# Designing a minibinder against ribosomal protein bS6

The target is bS6, a protein of the small ribosomal subunit, here from Chloroflexota. The sequence may cover just one domain.

Target sequence: MFSRVLYSAVAKITKSKRKELFFLGDRKRNYELVMALTPVVNEAEAETIVENVTEFVSNQGGEVTESETWGIRRLSYPIKNFQEGNYVRTLLSIDASSVDELDRTLQANEEILLHMVSRI

Starting binder, 71 residues: EPEDYFRFAGEPPSLSPIERVARKYNFVANMYEDVLKQVARRGATPQDEAELRFYERFLAHLRERYLELLQ

Folding the sequences together gives this model.
Amino acid sequence: MFSRVLYSAVAKITKSKRKELFFLGDRKRNYELVMALTPVVNEAEAETIVENVTEFVSNQGGEVTESETWGIRRLSYPIKNFQEGNYVRTLLSIDASSVDELDRTLQANEEILLHMVSRI
Amino acid sequence: EPEDYFRFAGEPPSLSPIERVARKYNFVANMYEDVLKQVARRGATPQDEAELRFYERFLAHLRERYLELLQ
């Protein structure tokens, strides 16, 4: 009597909940971030910038998995009158919907001459 | 939703979209070639390989963007 219709409704609800869990779990993606920092930033200041990025990513439910300095590079053309940048590479996992806010956060930091974020 | 971001501090506001893409492409292409020259001289390190792969990905995306803007 009651079970055929309810079974069908329950099956639909269960499928919908699986979609929600799948949606939440599968929205994180791997990104590679490269920042060129102004060369007047020392090692401790550079570490603080990386820590701020790490905190932002963690606050969005993501994770920074690697961070490494690529070192000083000559820029193809000057940015804010600097001819060199200190390149830092960061690997991270973050919800795709949070990448826009990451971009704005990086753009607001005047010690970052450029940043490049790419999905892996 | 965009999946790739490339921002310069103080970018001139007068550039057209296609000019912005072309300048970014040339910037990354020059960085890419600089790494290739170093690799040719001393061999590749794991860092060099990661850097080259990153630039190759960006060059491909910028090329696609450029072609889209031509249409």

The target site spans a sheet bearing E32, V34, W70, Y87 and the L113–R119 strand, a helix bearing D100, D103 and Q107, and the L75–K80 loop. The binder meets it with one strand and two helices.

All structures and binding outcomes here come from computation, not measurement. Each trial mutates the incumbent, the best design so far, and mutations carry forward only when the variant replaces it. Mutated residues are always the binder's, and the partners they contact are the target's.

## 1. E51→S + F58→Y

In the binder's second helix, E51 lies against W70 and forms a salt bridge with R73, while F58 covers M116, V117 and S118. What happens when both take on hydroxyl groups?

The variant underperforms in silico. The binder shifts, S51 hydrogen-bonds to E32 and R89, and Y58 finds no lasting partner. The new bonds probably fail to repay the lost packing and salt bridge.

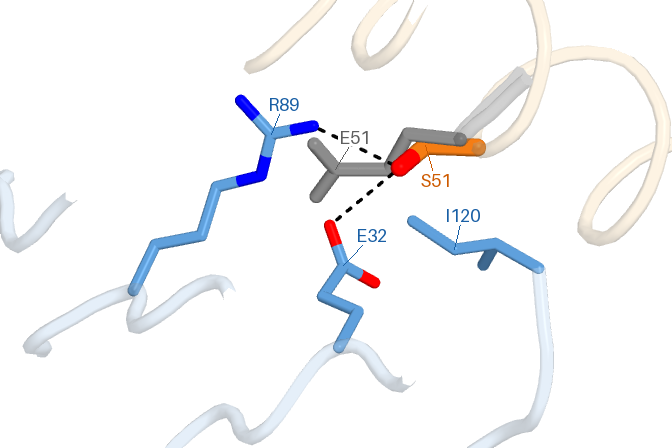
E51→S near target E32 and R89, with the old binder overlaid on the new pose: old side chain gray, new one orange, target residues blue. Throughout, dashed lines are the polar contacts of just the one model drawn; some don't hold up in repeat predictions, and the text doesn't count them.

## 2. F6→E + A9→W

F6, on the binder's strand, rests on M116. Just beyond, A9 touches K80 and pairs backbones with L113. Can this stretch take a charge and a large ring?

The modelled interaction gets far weaker, and the binder cannot be placed reliably. A carboxylate beside nonpolar M116, crowding by tryptophan, or both could be responsible.

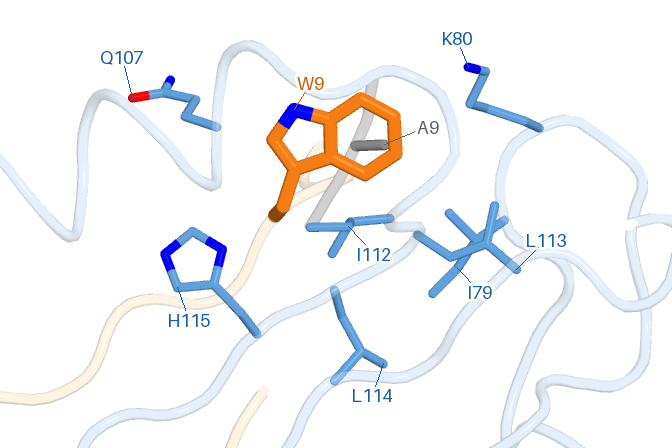
A9→W overlaid on the earlier pose, among target K80, I112 and L113.

## 3. F54→H + F58→K

From the second helix, F54 spans E32, V34, W70 and M116, and F58 adjoins it over M116–S118. How do polar replacements fare?

They underperform badly in silico. In an altered pose, H54 hydrogen-bonds to E32 and K58 to S118. The sheet's hydrophobic patch seems to need nonpolar cover more than these bonds.

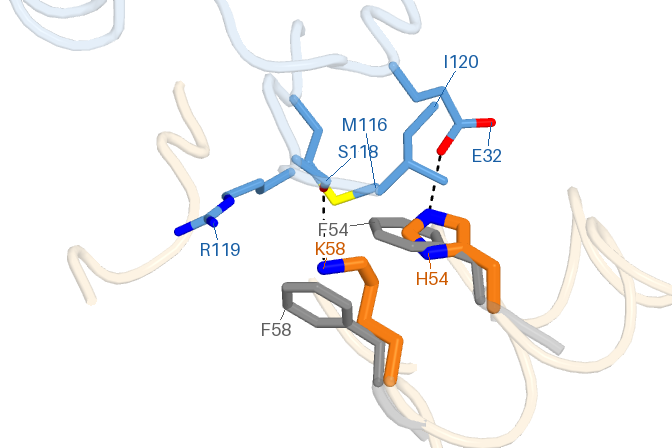
F54→H + F58→K near target E32, M116 and S118, with the old binder overlaid on the new pose.

## 4. E3→N + R7→S + A50→S + F58→M

E3 grazes V117 and S118, and A50 grazes W70 and R89. Strand residue R7 contacts Q107 and H115 and pairs its charge with D103, while F58 covers M116–S118. What do these changes do together?

The variant outperforms the start in silico and becomes the incumbent. N3 adds a backbone hydrogen bond with R119. S7 bonds to D103 and Q107 and retains the backbone pairing with H115. M58 lies on M116 and S118, while S50 stays marginal. Longer strand pairing may help, but no mutation can be credited alone.

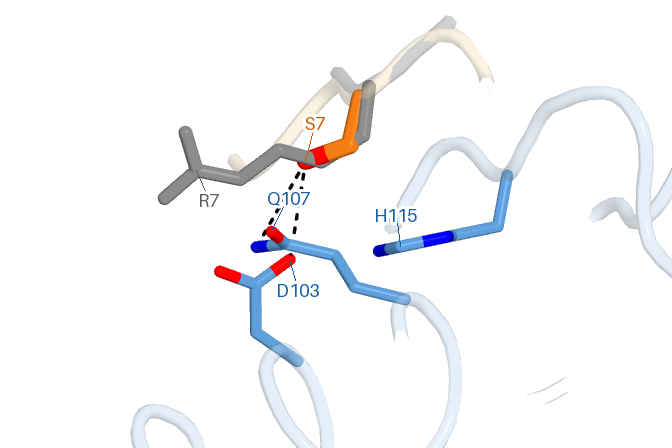
R7→S beside target D103, Q107 and H115.

## 5. N3→Y + N26→D

N3 bonds to the backbone of R119, whereas N26, in the first helix, has no stable partner. Do these outlying positions matter?

The modelled interaction weakens. Y3 only brushes V117, and D26 remains unengaged, so the missing backbone bond is the likelier cause.

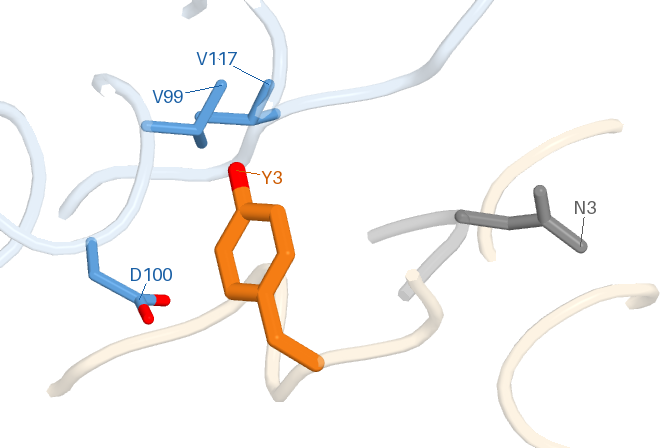
N3→Y near target V99, D100 and V117, with the old binder overlaid on the new pose.

## 6. N3→E + F27→V

N3 pairs with R119, and F27, in the first helix, nestles among L75, S76, Y77 and L114. What follows from restoring glutamate and trading the ring for valine?

This pair underperforms by a wide margin in silico. E3 holds no contact. V27 keeps a backbone bond to S76 and touches Y77, but misses L75 and L114. Valine is probably too short for this hollow, though the lost R119 bond may also count.

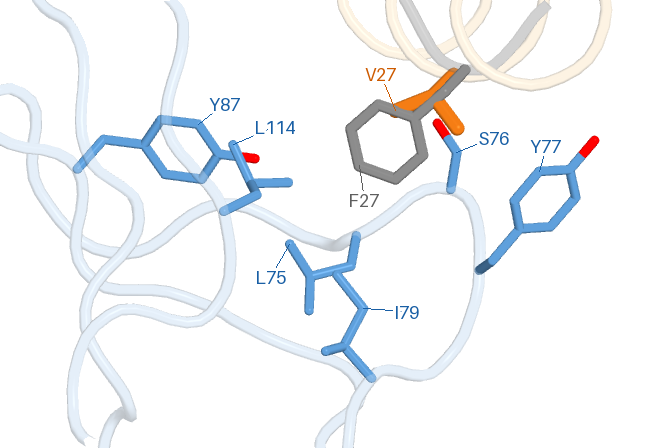
F27→V among target L75, S76, Y77 and L114.

## 7. D34→Q + Y55→W

D34, in the first helix, forms a salt bridge with R74. Y55, in the second, only skims W70, Y87 and M116. How do a neutral amide and a larger ring compare?

The modelled interaction gets weaker, even though W55 settles against W70 and M116 and Q34 bonds to the backbone of R74. Losing the charge pair may outweigh the added packing.

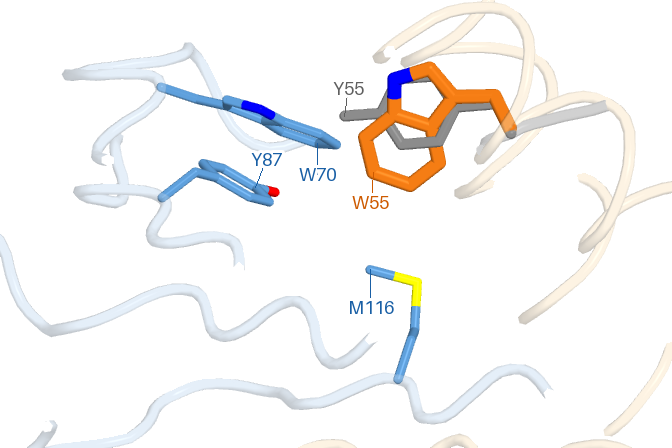
Y55→W beside target W70, Y87 and M116.

## 8. V28→P + M31→F

In the first helix, V28 hardly reaches M116, while M31 leans on R73 and Y87. What do proline and phenylalanine do here?

The variant underperforms severely in silico, with no dependable pose. Proline lacks the amide hydrogen a helix needs and may distort this one, although the bulk of F31 could contribute.

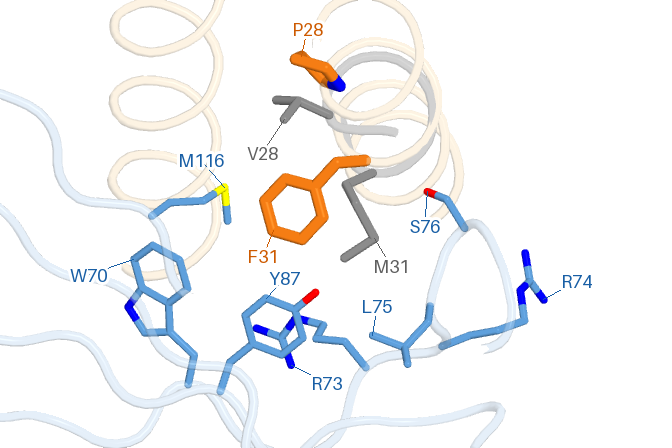
V28→P + M31→F overlaid on the earlier pose, near target R73, Y87 and M116.

## 9. Y5→W + V28→N

Strand residue Y5 fits against V99, D100, D103 and V117, hydrogen-bonding to D100. V28 sits at the fringe of M116. Are a bigger aromatic and a polar helix residue accepted?

A far weaker modelled interaction results, and the binder's placement is uncertain. Tryptophan may not fit tyrosine's niche, or asparagine may destabilize the helix.

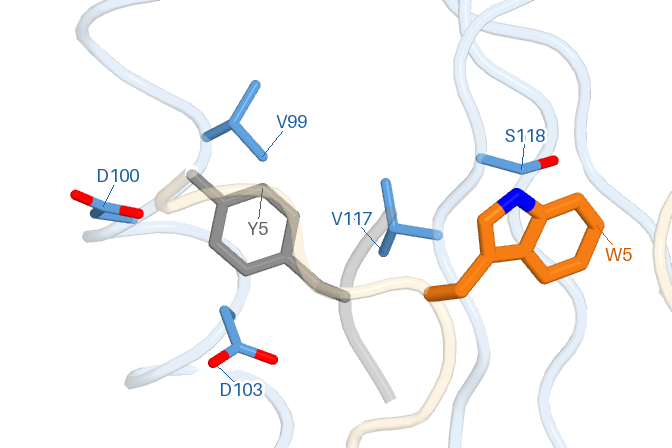
Y5→W with target V99, D100, D103 and V117.

## 10. A9→G + F27→D + F54→V + Y55→F

A9 pairs with L113, F27 sits between the L75–Y77 stretch and L114, F54 covers the sheet around V34 and M116, and Y55 skims W70. What comes of trimming them all?

In silico, the variant greatly underperforms. The binder moves, with G9 now pairing with H115 and binder Y5 with R119, which suggests a slipped strand. D27 bonds to S76 and Y87, F55 meets W70, and V54 reaches neither V34 nor M116. Lost aromatic packing plausibly adds to the damage.

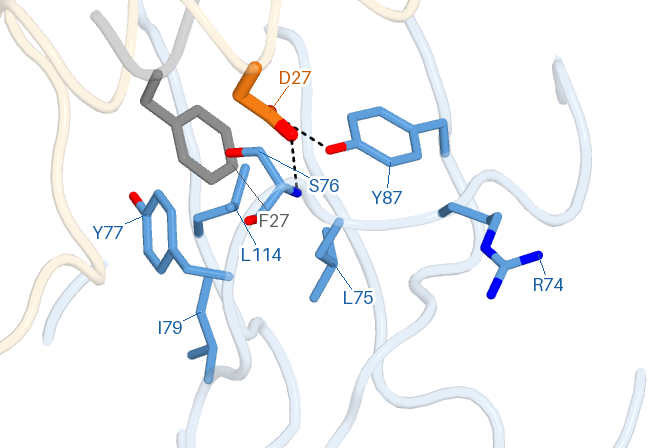
F27→D among target L75, S76, Y77 and Y87.

## 11. Y5→R + F8→R

On the binder's strand, Y5 lies by V99, V117 and the acidic D100 and D103, and F8 touches I79 and L114. Can arginines stand in for the rings?

The modelled interaction becomes much weaker. R5 does form a salt bridge with D100, and R8 meets Y77 and I79 but leaves L114. Burying charge among nonpolar groups probably costs more than the bridge returns.

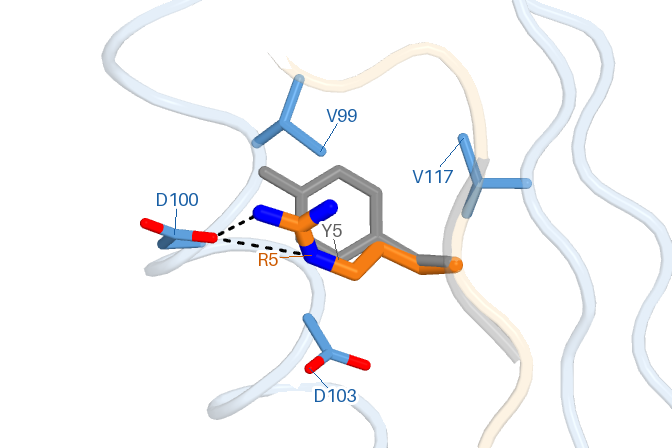
Y5→R beside target V99, D100, D103 and V117.

## 12. A9→K + M31→Q

A9 touches K80 and L113, and M31 rests on R73 and Y87. What is the effect of long polar side chains at both?

The modelled interaction gets stronger, making this the new incumbent. K9 keeps the L113 pairing and hydrogen-bonds to the backbones of Q107, N109 and I112. Its amine likely suits the carbonyls exposed where the target's helix ends. Q31 bonds to S76, Y87 and the backbone of R74, so either mutation could supply the gain.

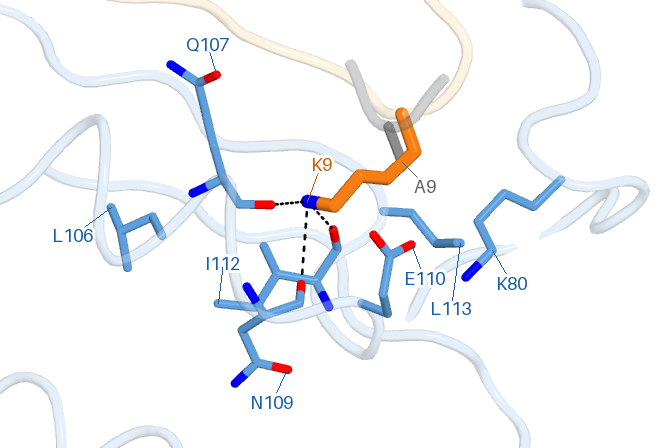
A9→K among target K80, Q107, N109 and I112.

## 13. Q47→I + H61→I

In the second helix, Q47 lies on W70 and bonds to its backbone, while H61 bonds to S118 and the backbone of R119. Does isoleucine serve as well?

The modelled interaction is about the same, and the incumbent stays. I47 still contacts W70, and I61 just brushes S118. The lost hydrogen bonds may be worth little because water competes for them.

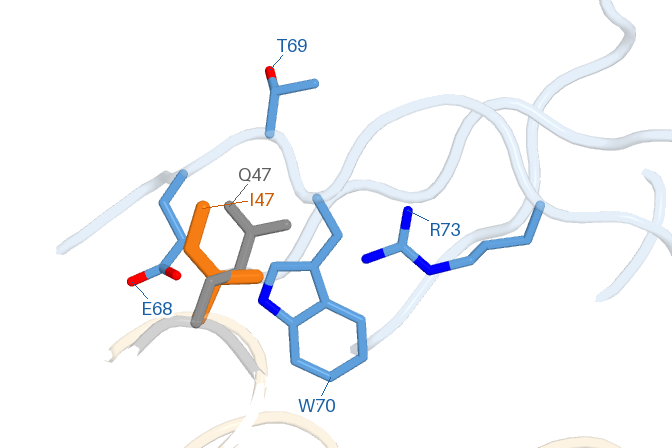
Q47→I near target T69, W70 and R73.

## 14. F8→Y + R53→D

F8 now touches Y77 and L114, and R53, in the second helix, sits near the similarly charged R89. What do an added hydroxyl and a charge reversal bring?

The variant roughly ties in silico and is set aside. Y8 contacts Y77, I79 and L114 and makes a backbone bond to Q107. D53 lies near E32, apparently exchanging one repulsion for another.

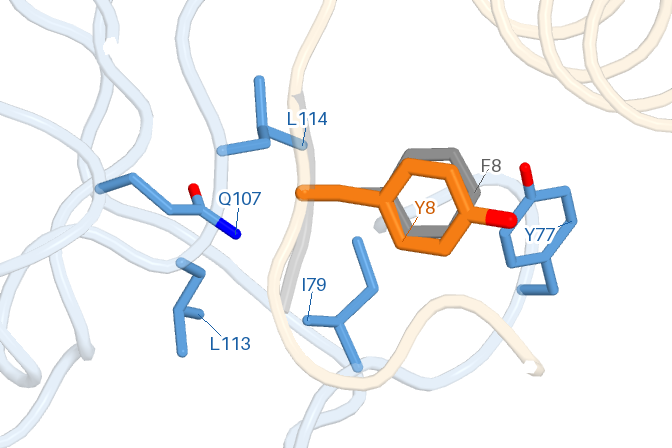
F8→Y among target Y77, I79, Q107 and L114.

## 15. R23→I + F54→Q

R23, in the first helix, lies along Y77, and F54 covers E32, V34, W70, M116 and S118. What if the first turns nonpolar and the second polar?

The modelled interaction weakens sharply, leaving no trustworthy pose. Uncovering the hydrophobic patch would fit trials 3 and 10, although none of these changes F54 alone.

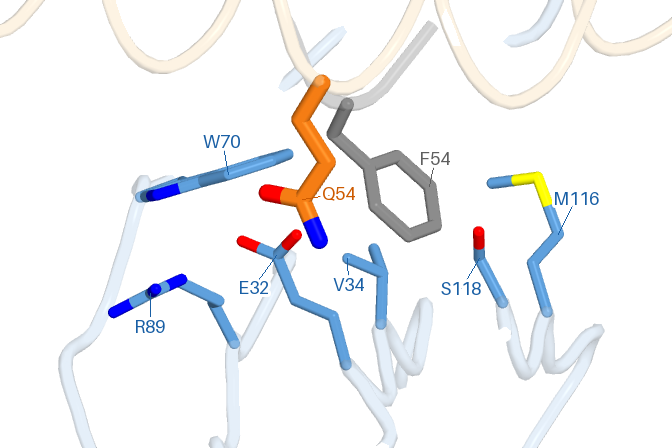
F54→Q overlaid on the earlier pose, near target E32, V34, W70 and M116.

## 16. D4→F + F8→M

On the binder's strand, D4 only grazes V117, while F8 meets Y77 and L114. How does the design respond to gaining one ring and losing another?

It outperforms the incumbent in silico and replaces it. M8 contacts Y77, I79 and L114, while F4 merely skims V117 and S118. Flexible methionine may fit better, but Y8 reaches the same residues without a gain, so contacts alone do not explain the result.

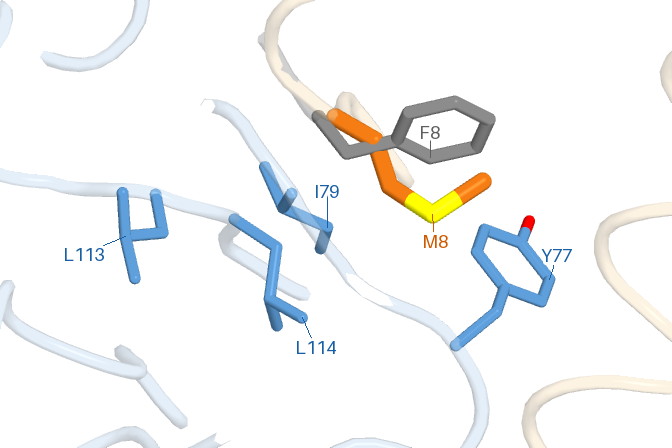
F8→M among target Y77, I79 and L114.

## 17. S7→N + Q31→M

S7 hydrogen-bonds to D103 and Q107, and Q31 to R74, S76 and Y87. What happens with asparagine on the strand and methionine back in the helix?

Little changes in silico, so the incumbent remains. N7 keeps the D103 bond and H115 pairing, and M31 lies against R73, L75 and Y87. Packing seems able to replace hydrogen bonding here, hinting that K9 matters more in trial 12.

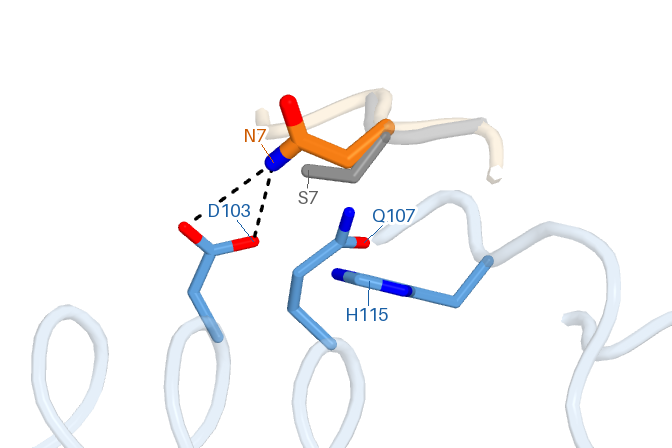
S7→N beside target D103, Q107 and H115.

## 18. F27→W + Q47→I

F27 contacts L75, S76, Y77, I79 and L114, and Q47 bonds to the backbone of W70. Does more hydrophobic bulk make a difference?

The modelled interaction holds about level, and neither mutation is kept. W27 has the same partners as phenylalanine, and I47 touches W70 without the bond. Either ring appears sufficient to fill the hollow.

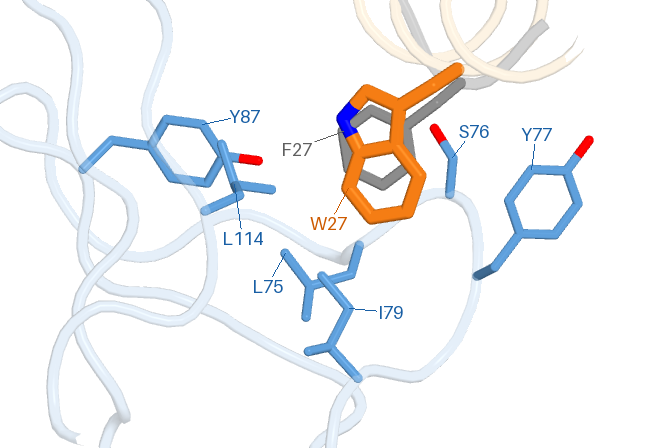
F27→W among target L75, S76, Y77, I79 and L114.

## What the target wants from a binder

The best design comes from trial 16 and far outperforms the start in silico, with a confidently predicted interface. It carries E3→N + D4→F + R7→S + F8→M + A9→K + M31→Q + A50→S + F58→M.

Final sequence: EPNFYFSMKGEPPSLSPIERVARKYNFVANQYEDVLKQVARRGATPQDESELRFYERMLAHLRERYLELLQ

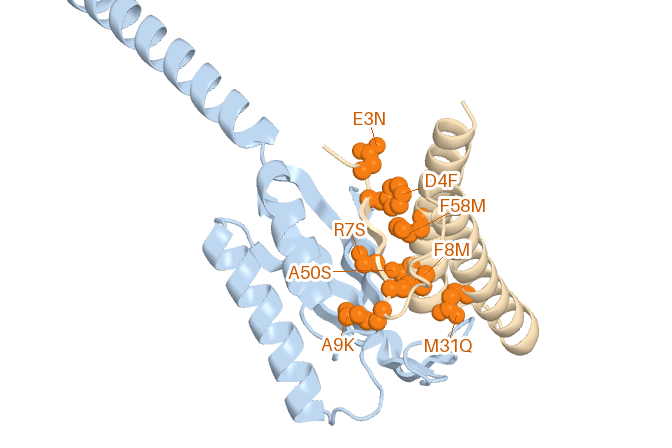
The final complex, with the target pale blue, the binder pale orange and side chains changed from the start as orange spheres.

Because every trial combines mutations, preferences at single positions are inferences. The predictions favor a binder strand whose positions 3, 5, 7 and 9 pair with the backbones of target R119, V117, H115 and L113. They favor asparagine at 3, tyrosine at 5, a small polar residue at 7 and lysine at 9, with hydrophobic side chains at 6 and 8.

On the binder's helices, they favor a large aromatic at 27 against the target's loop, phenylalanine at 54 over V34, W70 and M116, and methionine at 58 beside it. Position 31 accepts glutamine or methionine, and 47 and 61 tolerate isoleucine.

The predictions disfavor shrinking binder F27 or F54, putting charge at 5, 6, 8, 27 or 58, placing proline or asparagine at 28, and giving up the salt bridges to target R73 and R74. Above all, they favor keeping the strand paired and the target's hydrophobic patches covered.